The target is the uncharacterized Saccharomyces cerevisiae protein YDL144C.

Target sequence: MSRILVIGAGGVGVITALSLWLKKESDVSLVVRSDYDRVLKHGYTIESCDYGRLEGWRPHHIYSSVEDAASAADNQGYNYIVVTTKNIIDGPVNSRVSNIIRPVLEKNKELHGPQLTTHILLVQNGIDIEKEIWAEFPREQYRYTVLSGIQLIGSTKIGSGHISQVGQDHLSCGAFDPQDAAAIQAANDFVRMYSNEGQNFVEFDPRVRYSRWKKLLYNAAINTSTALVGLDVPRCLEFGVNKKSTEIEVFHPAMREIIAIAASEGIIIEEEFITMFTEITRKKVFKPSMCVDCEKGQLMELEVILGNPIRIAKRNGVATPTLSILYNLLVLVQAKLKERKGLLKFDEKTATLVDE

Starting nanobody, numbered sequentially along the chain: QLQLVESGGGLVQAGGSLRLSCTASGSTEAMGWFRQGPGKEREFVAVISGSGGKTYYVDSVKGRFTISRDNAKNTLYLQMNSLKSEDTAVYYCAARGYEAWSFDYWGKGTRVTVSS

The two are predicted to dock like this:
């Protein structure tokens, strides 16, 4: 029975833990931060279009921190670490994925040395998200694989201990290194452990980089634009000049730039996906995740969705006029959010940033 | 340890044509062409999939350049037609190995000069 630690108890993380728990093939642990006491005493209330209504639900174990999960007296080492947190690489250092998972990797190594391979599943948006893991954990010192989870799900924490899932759970799981046999096996095993016989849709992804670049068409063009203006997709499309300017002058050019950047990395994405991604939420009065994060006063996944592709474009000599405007305006929105959270301070007497 | 060797560069009049070749020492996934003009940064030009079934070109060369490959010979080609002075550059062959996340293998380049 695989031992699985799910890190992040937002809508995605709780449903991930629930799906694994329902399959009865895994020992499921969940890190629950602010809601820990509430969930410990009362469990979760979950209203799921896939799994039904549950009251008082908990996975097999809950912890208030990753450190506590790693230090638990009954911890026998985790086979999987599933990271569902937002990846805010321009945020606080302790929010970096490498720092979040380090206590578990160190404890697994202490308990088992080279005998346990730790499978790190990143269920996060963006591209180049695996590179921090490779950089911080040399393969000669750590035994691990890095897996990609692309999850298309409408699941939200709507209150303390309360999860609402209105969109069917669709997970694509694969290996970031397509030549790593252990990673490929671990991804296929996770697909099996996550699958709930038609209640969700789970598949192995043999082309992780292609899939992430393809999803980035939506994230880099639509998530970003809606976050910038605070509107759902239908409103962005209907409010445009002649009901056309948003898609013609913003969404499509941004998506074409992502396609060019992916091509400069050897990944060819079909132009028909520009239309597909423009249309899939045209009639859904629903705000994309970056817009929701911004409205909640939370930092955005700005660097992994826009910053990283733009840096690749600069390295490869690919022009990004649309993405660069979006990025630079959203950098200002991110700075405003950071200032509100006390992570950035502006000295109004000097009209300069305070270095802290 | 994949090696890439370009050939076919030279001096050509504006409006003329050149065909570049790149021979790889082994099998590759995607292959592509980059170029670096005088005093400029290296820029992406075109890419072809491992099977040869899909291509992509930057707008500045679309309709004028054709990328192709012969997998039996491990050779990549770039047919350059209707050449312009702004096409003057060192052209680099690039390849992605099956384990690579981006273009990890590069040739030394072949010089193309388009005289006006």

Every structure and every shift in binding described here comes from computation, not from measurement.

The A100G+S102Y variant is predicted to underperform the starting design by a wide margin. Binder position 100 has no steady contact as either alanine or glycine. Ser102 only grazes the target's Arg209 and Glu265, whereas the tyrosine lies against Lys131 and Arg209. The ring may be too bulky for this spot, though the pair of edits alone cannot show which does the harm.

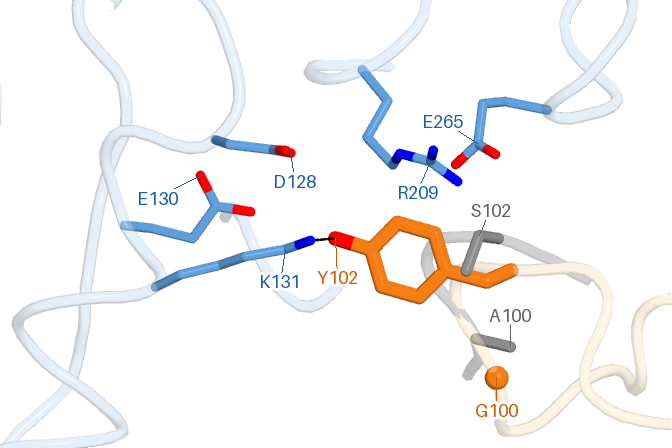
A100G+S102Y near target Lys131, Arg209 and Glu265, with old side chains in gray, new ones in orange and target residues in blue. Here and below, any dashes link polar atoms that lie close in one sampled model; the description keeps to bonds found in a majority of the models.

The K54R variant is predicted to show weaker binding than the starting design, which is still the current lead. Like the lysine, the arginine rests on target Ile268 and forms a salt bridge with Glu270, but it also brings its positive charge near the target's Arg207. Elsewhere, the binder gains two hydrogen bonds to the target backbone and loses packing against target Asn316 and Phe176. Either the repulsion or the lost packing could contribute.

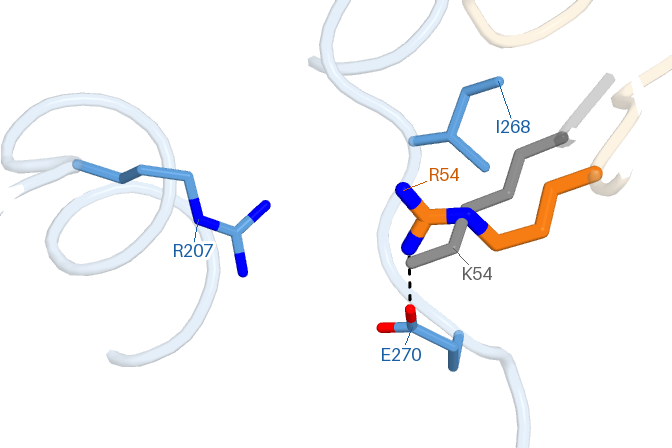
K54R with target Arg207, Ile268 and Glu270.

With E99P+A100G, binding is expected to increase, and this variant becomes the current lead. Binder Pro99 sits against target Gln179 as the glutamate did, and Gly100 just brushes target Arg209. The contacts hardly change, so a better loop shape or the removal of a negative charge near target Asp177 can only be inferred. Since A100G is tolerated here, S102Y looks the likelier cause of the earlier drop.

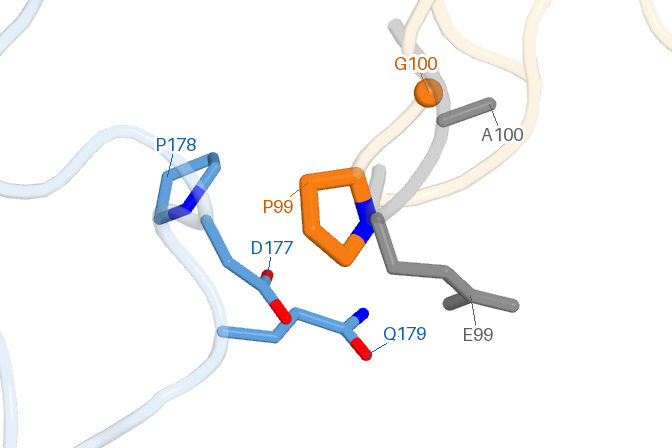
E99P+A100G beside target Asp177, Pro178 and Gln179.

Set against the current lead, A30Y+V47Y+G100Y+S102E is judged far worse in predicted binding. In the lead, the binder's small Ala30 meets target Gly266 and its Val47 meets target Ala263 and Ile268, while positions 100 and 102 make only glancing contact. The variant cannot be placed reliably on the target, so its contacts are unknown. Three new tyrosines may simply be too much for a close-fitting surface.

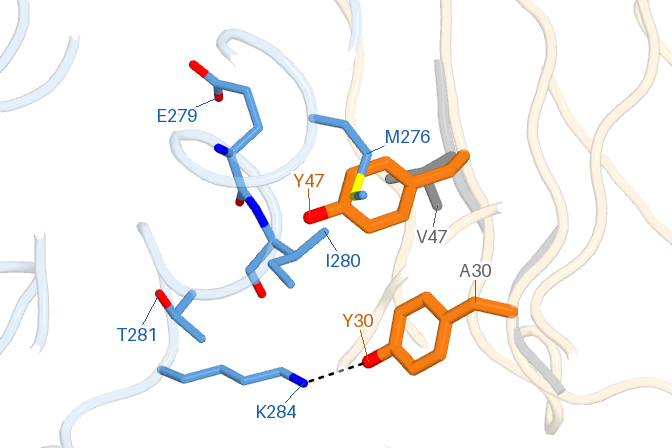
V47Y and A30Y, with the old binder overlaid on the new pose, near target Met276, Glu279, Ile280, Thr281 and Lys284.

In modelled binding, A30S+P99E slightly underperforms the current lead. Binder Ser30 keeps the contact with target Gly266 and adds a hydrogen bond to its backbone, while Glu99 touches target Gln179 as the proline did. Putting an acid back near target Asp177 may outweigh the new bond.

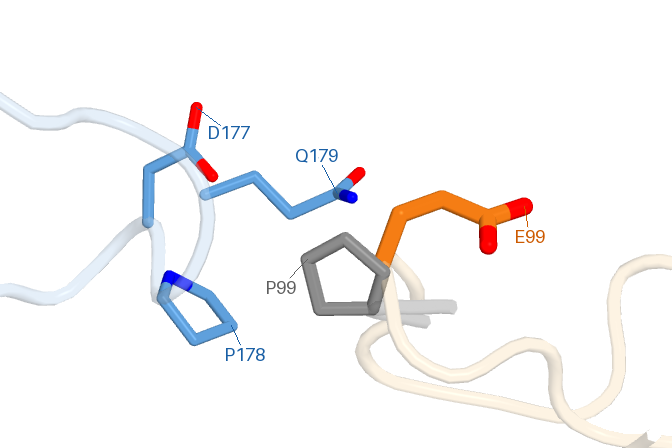
P99E beside target Asp177, Pro178 and Gln179.

The S49N+G50P+P99E variant is predicted to show slightly weaker binding than the current lead. Binder position 49 skims target Ile268 before and after, and position 50 has no steady partner. Glu99 now only just reaches target Gln179, and the binder's Trp101 loses its contact with target Phe176. Two slight declines share P99E, which casts suspicion on the glutamate without isolating it.

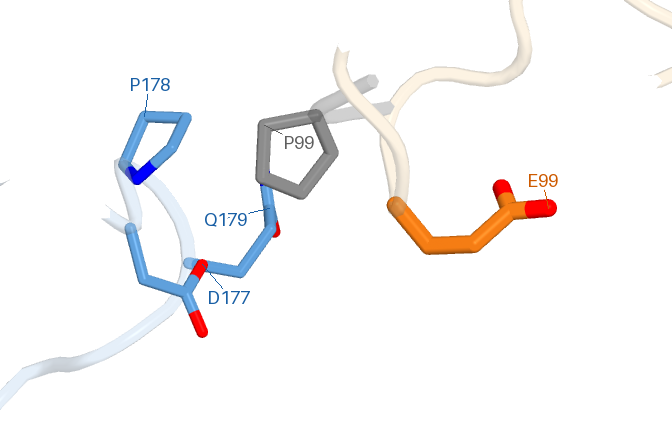
P99E and the target loop of Asp177, Pro178 and Gln179.

With K54M+Y56W, binding is expected to fall far below that of the current lead. Binder Met54 still lies along target Ile268 and Glu270 but has no charge for the salt bridge. Trp56 covers the same target helix residues as the tyrosine, Ile259, Ala260 and Ala263, so its extra bulk finds no new partner. Elsewhere, contacts with target Gly317, Phe176 and Asp177 disappear, while a hydrogen bond to Gln179 and packing against Lys131 appear. The missing salt bridge is a plausible cause, as is a shift forced by the larger ring.

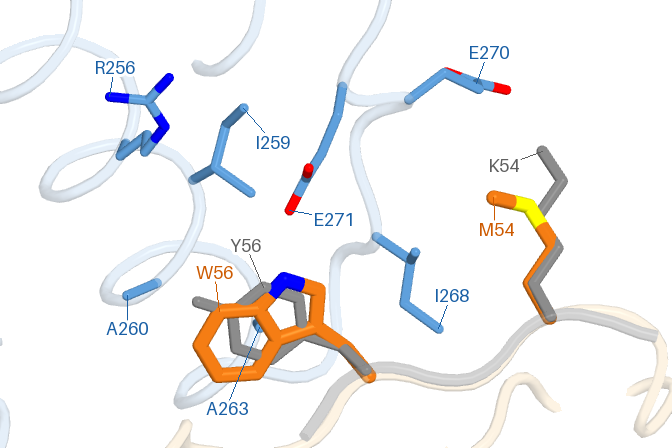
K54M+Y56W with target Ile259, Ala260, Ala263, Ile268 and Glu270.

Compared with the current lead, A30T+G50D+P99S+W101R is judged better in predicted binding, and all four edits carry forward. Binder Thr30 adds a hydrogen bond to the backbone of target Gly266, Asp50 has no steady contact, and Ser99 stays against target Gln179.

The largest chemical change is at binder position 101. The tryptophan lay against target Trp134, Phe176, Asp177 and Arg209. The arginine keeps Trp134 and Arg209, including the hydrogen bond from its own backbone to Arg209, and forms salt bridges with target Asp128 and Glu130, although it also lies against the like-charged Lys131. A long, basic side chain seems suited to those acids, but no single edit can take the credit.

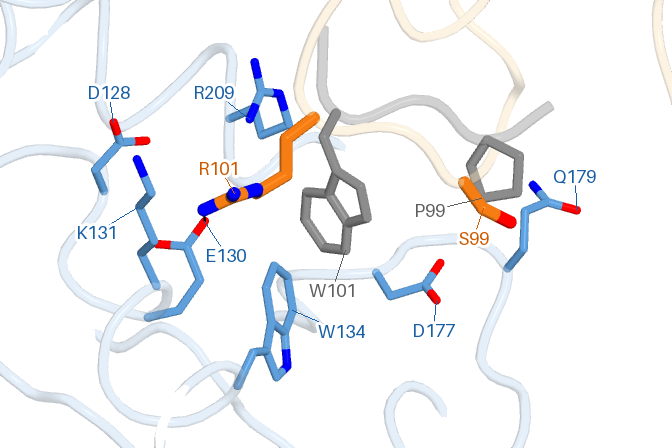
W101R and P99S among target Asp128, Glu130, Lys131, Trp134, Asp177, Gln179 and Arg209.

The R101Q variant's computed binding parallels that of the current lead, so the arginine stays. Binder Gln101 gives up both salt bridges, still touches target Trp134 and Arg209, and hydrogen-bonds to the latter. It also avoids the like charge of target Lys131, and the binder's Arg96 no longer sits close to Arg209. The salt bridges apparently bring little net benefit, perhaps because nearby repulsion offsets them.

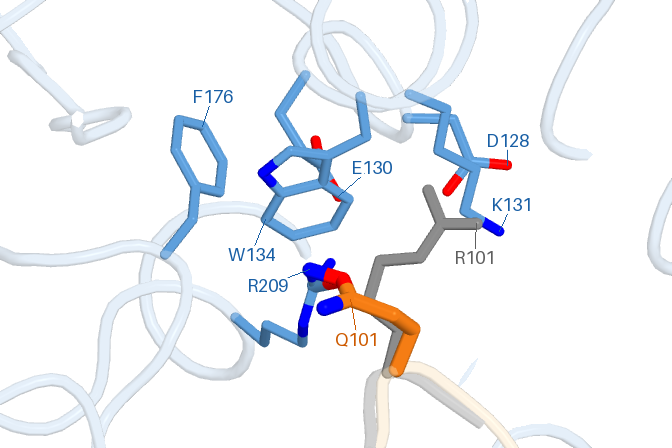
R101Q with target Asp128, Glu130, Lys131, Trp134 and Arg209.

The V58I variant is predicted to bind on par with the current lead. Neither side chain makes steady contact with the target, so the added carbon has nothing obvious to work on.

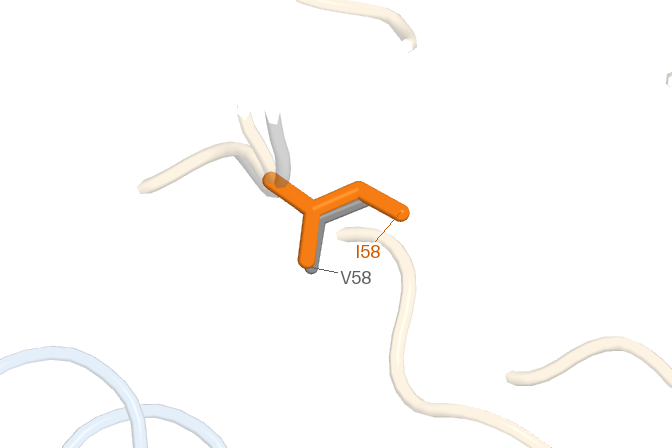
V58I, with no target residue near enough to draw.

With V58I+Y98W, binding is expected to stay level with the current lead. Binder Ile58 remains out of contact. Trp98 rests against target Gln179 as the tyrosine did and adds a hydrogen bond through its own backbone. The binder's Glu29 and Asp50 also gain salt bridges with target Arg207. The contacts do not explain why these additions bring no gain, and neither edit is kept.

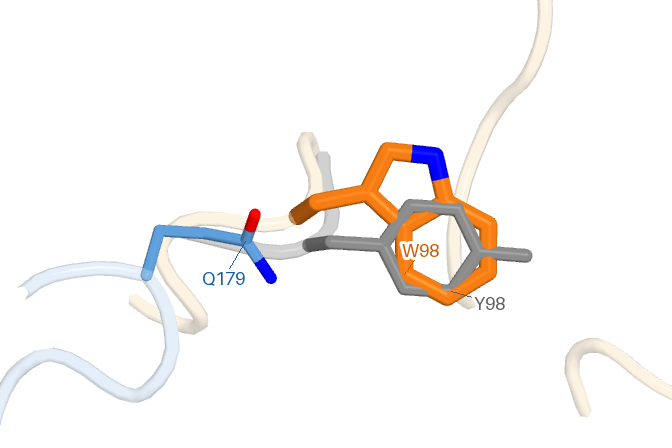
Y98W beside target Gln179.

Weighed against the current lead, T30S+F103W is judged slightly worse in modelled binding. Binder Ser30 preserves the hydrogen bond to target Gly266. Trp103 covers target Ser264, Glu265 and Gly266 like the phenylalanine and adds a hydrogen bond to the Ser264 backbone. The binder's Arg96 gains a bond to the Glu265 backbone, and its Arg101 pairs with target Asp177 while approaching the like-charged Arg139. Despite the extra bonds, the larger ring may fit this helix end less comfortably.

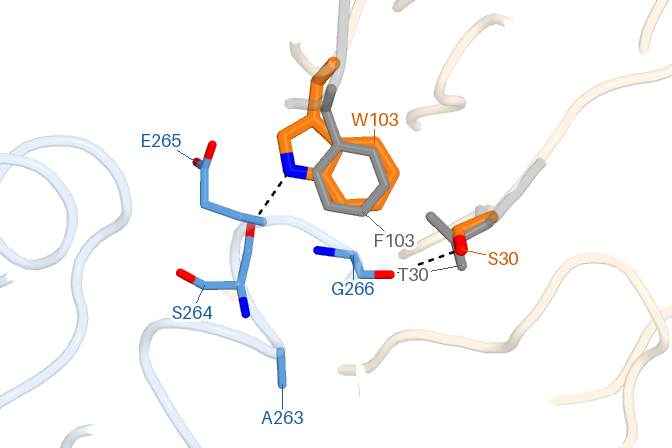
T30S+F103W with target Ala263, Ser264, Glu265 and Gly266.

The T30S+S49D+Y98W variant is predicted to outperform the current lead slightly, and it takes over. Each binder position keeps its contacts: Ser30 hydrogen-bonds to target Gly266, Asp49 grazes target Ile268, and Trp98 lies against target Gln179. Nothing there accounts for the small gain. Serine is evidently acceptable at position 30, which points toward F103W as the liability in the previous variant.

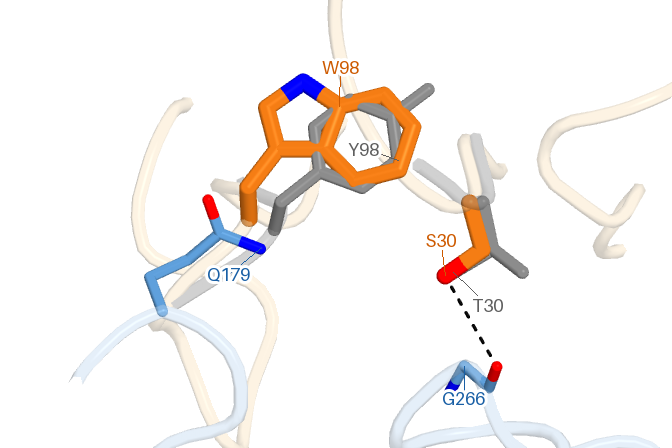
Y98W and T30S with target Gln179 and Gly266.

The D49S+S99H variant is predicted to match the current lead in binding, and it is not adopted. Binder position 49 stays at the fringe of target Ile268. Ser99 in the lead hydrogen-bonds to target Asp177 and touches Gln179, and the histidine does both while also leaning on Asp177. Either polar side chain seems able to do this job.

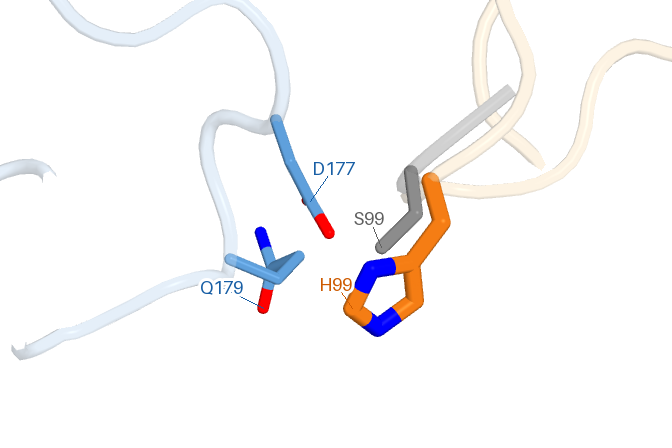
S99H beside target Asp177 and Gln179.

With T28L+D50S+K54R, binding is expected to hold level, leaving the current lead in place. Binder positions 28 and 50 have no steady contact before or after. Arg54 retains the salt bridge with target Glu270 and the packing against Ile268, and adds a hydrogen bond to the Ile268 backbone. Meanwhile, the binder's Arg96 and Ser99 lose their packing against target Gly266 and Gln179, respectively. In this lead Lys54 is already near target Arg207, which may be why arginine shows no clear cost this time, although the accompanying edits could also mask one.

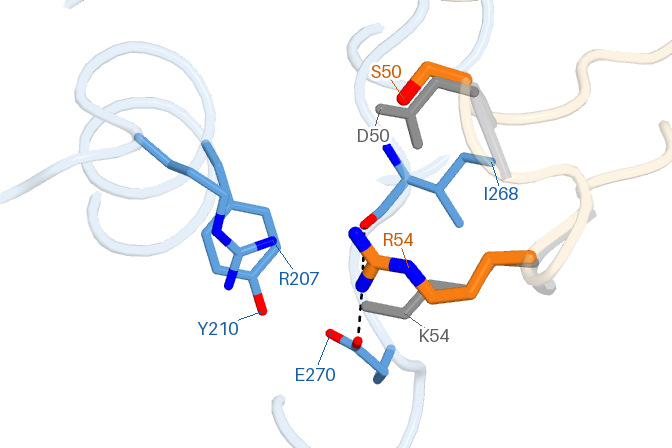
K54R and D50S with target Arg207, Tyr210, Ile268 and Glu270.

The best design overall is therefore the lead produced by T30S+S49D+Y98W. Relative to the starting nanobody it carries A30S+S49D+G50D+Y98W+E99S+A100G+W101R, and it is predicted to bind far better, with a confidently modelled interface.

Final sequence: QLQLVESGGGLVQAGGSLRLSCTASGSTESMGWFRQGPGKEREFVAVIDDSGGKTYYVDSVKGRFTISRDNAKNTLYLQMNSLKSEDTAVYYCAARGWSGRSFDYWGKGTRVTVSS

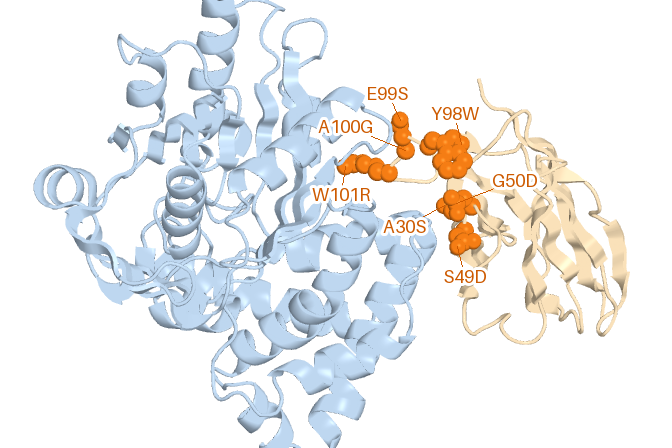
The whole final complex, with the target in pale blue, the binder in pale orange and side chains that differ from the start as orange spheres.

The predictions favor a binder that fits closely over the target helix and loop from Ile259 to Glu270. Binder Phe44, Val47, Tyr56 and Phe103 supply that packing, while Phe34, Glu43 and the Phe44 backbone hold the neighboring target Asn316 and Gly317. At binder position 54 they favor a positive charge facing target Glu270, with lysine the safer choice. At position 30, a small serine or threonine can hydrogen-bond to the backbone of target Gly266.

The binder loop facing target Asp177, Gln179 and Arg209 allows more choice. The better-ranked designs have tyrosine or tryptophan at 98, serine or histidine at 99, glycine at 100, and a long polar arginine or glutamine at 101 lying against target Trp134 and Arg209. Binder positions 28, 49, 50 and 58 make little steady contact.

The predictions lean against glutamate at 99, an uncharged residue at 54, and added bulk at 30, 47, 56, 102 or 103 in the form of large rings, though each of these warnings rests on combined edits. Extra hydrogen bonds and salt bridges often leave predicted binding no better, so preserving the close fit appears to matter more than adding contacts.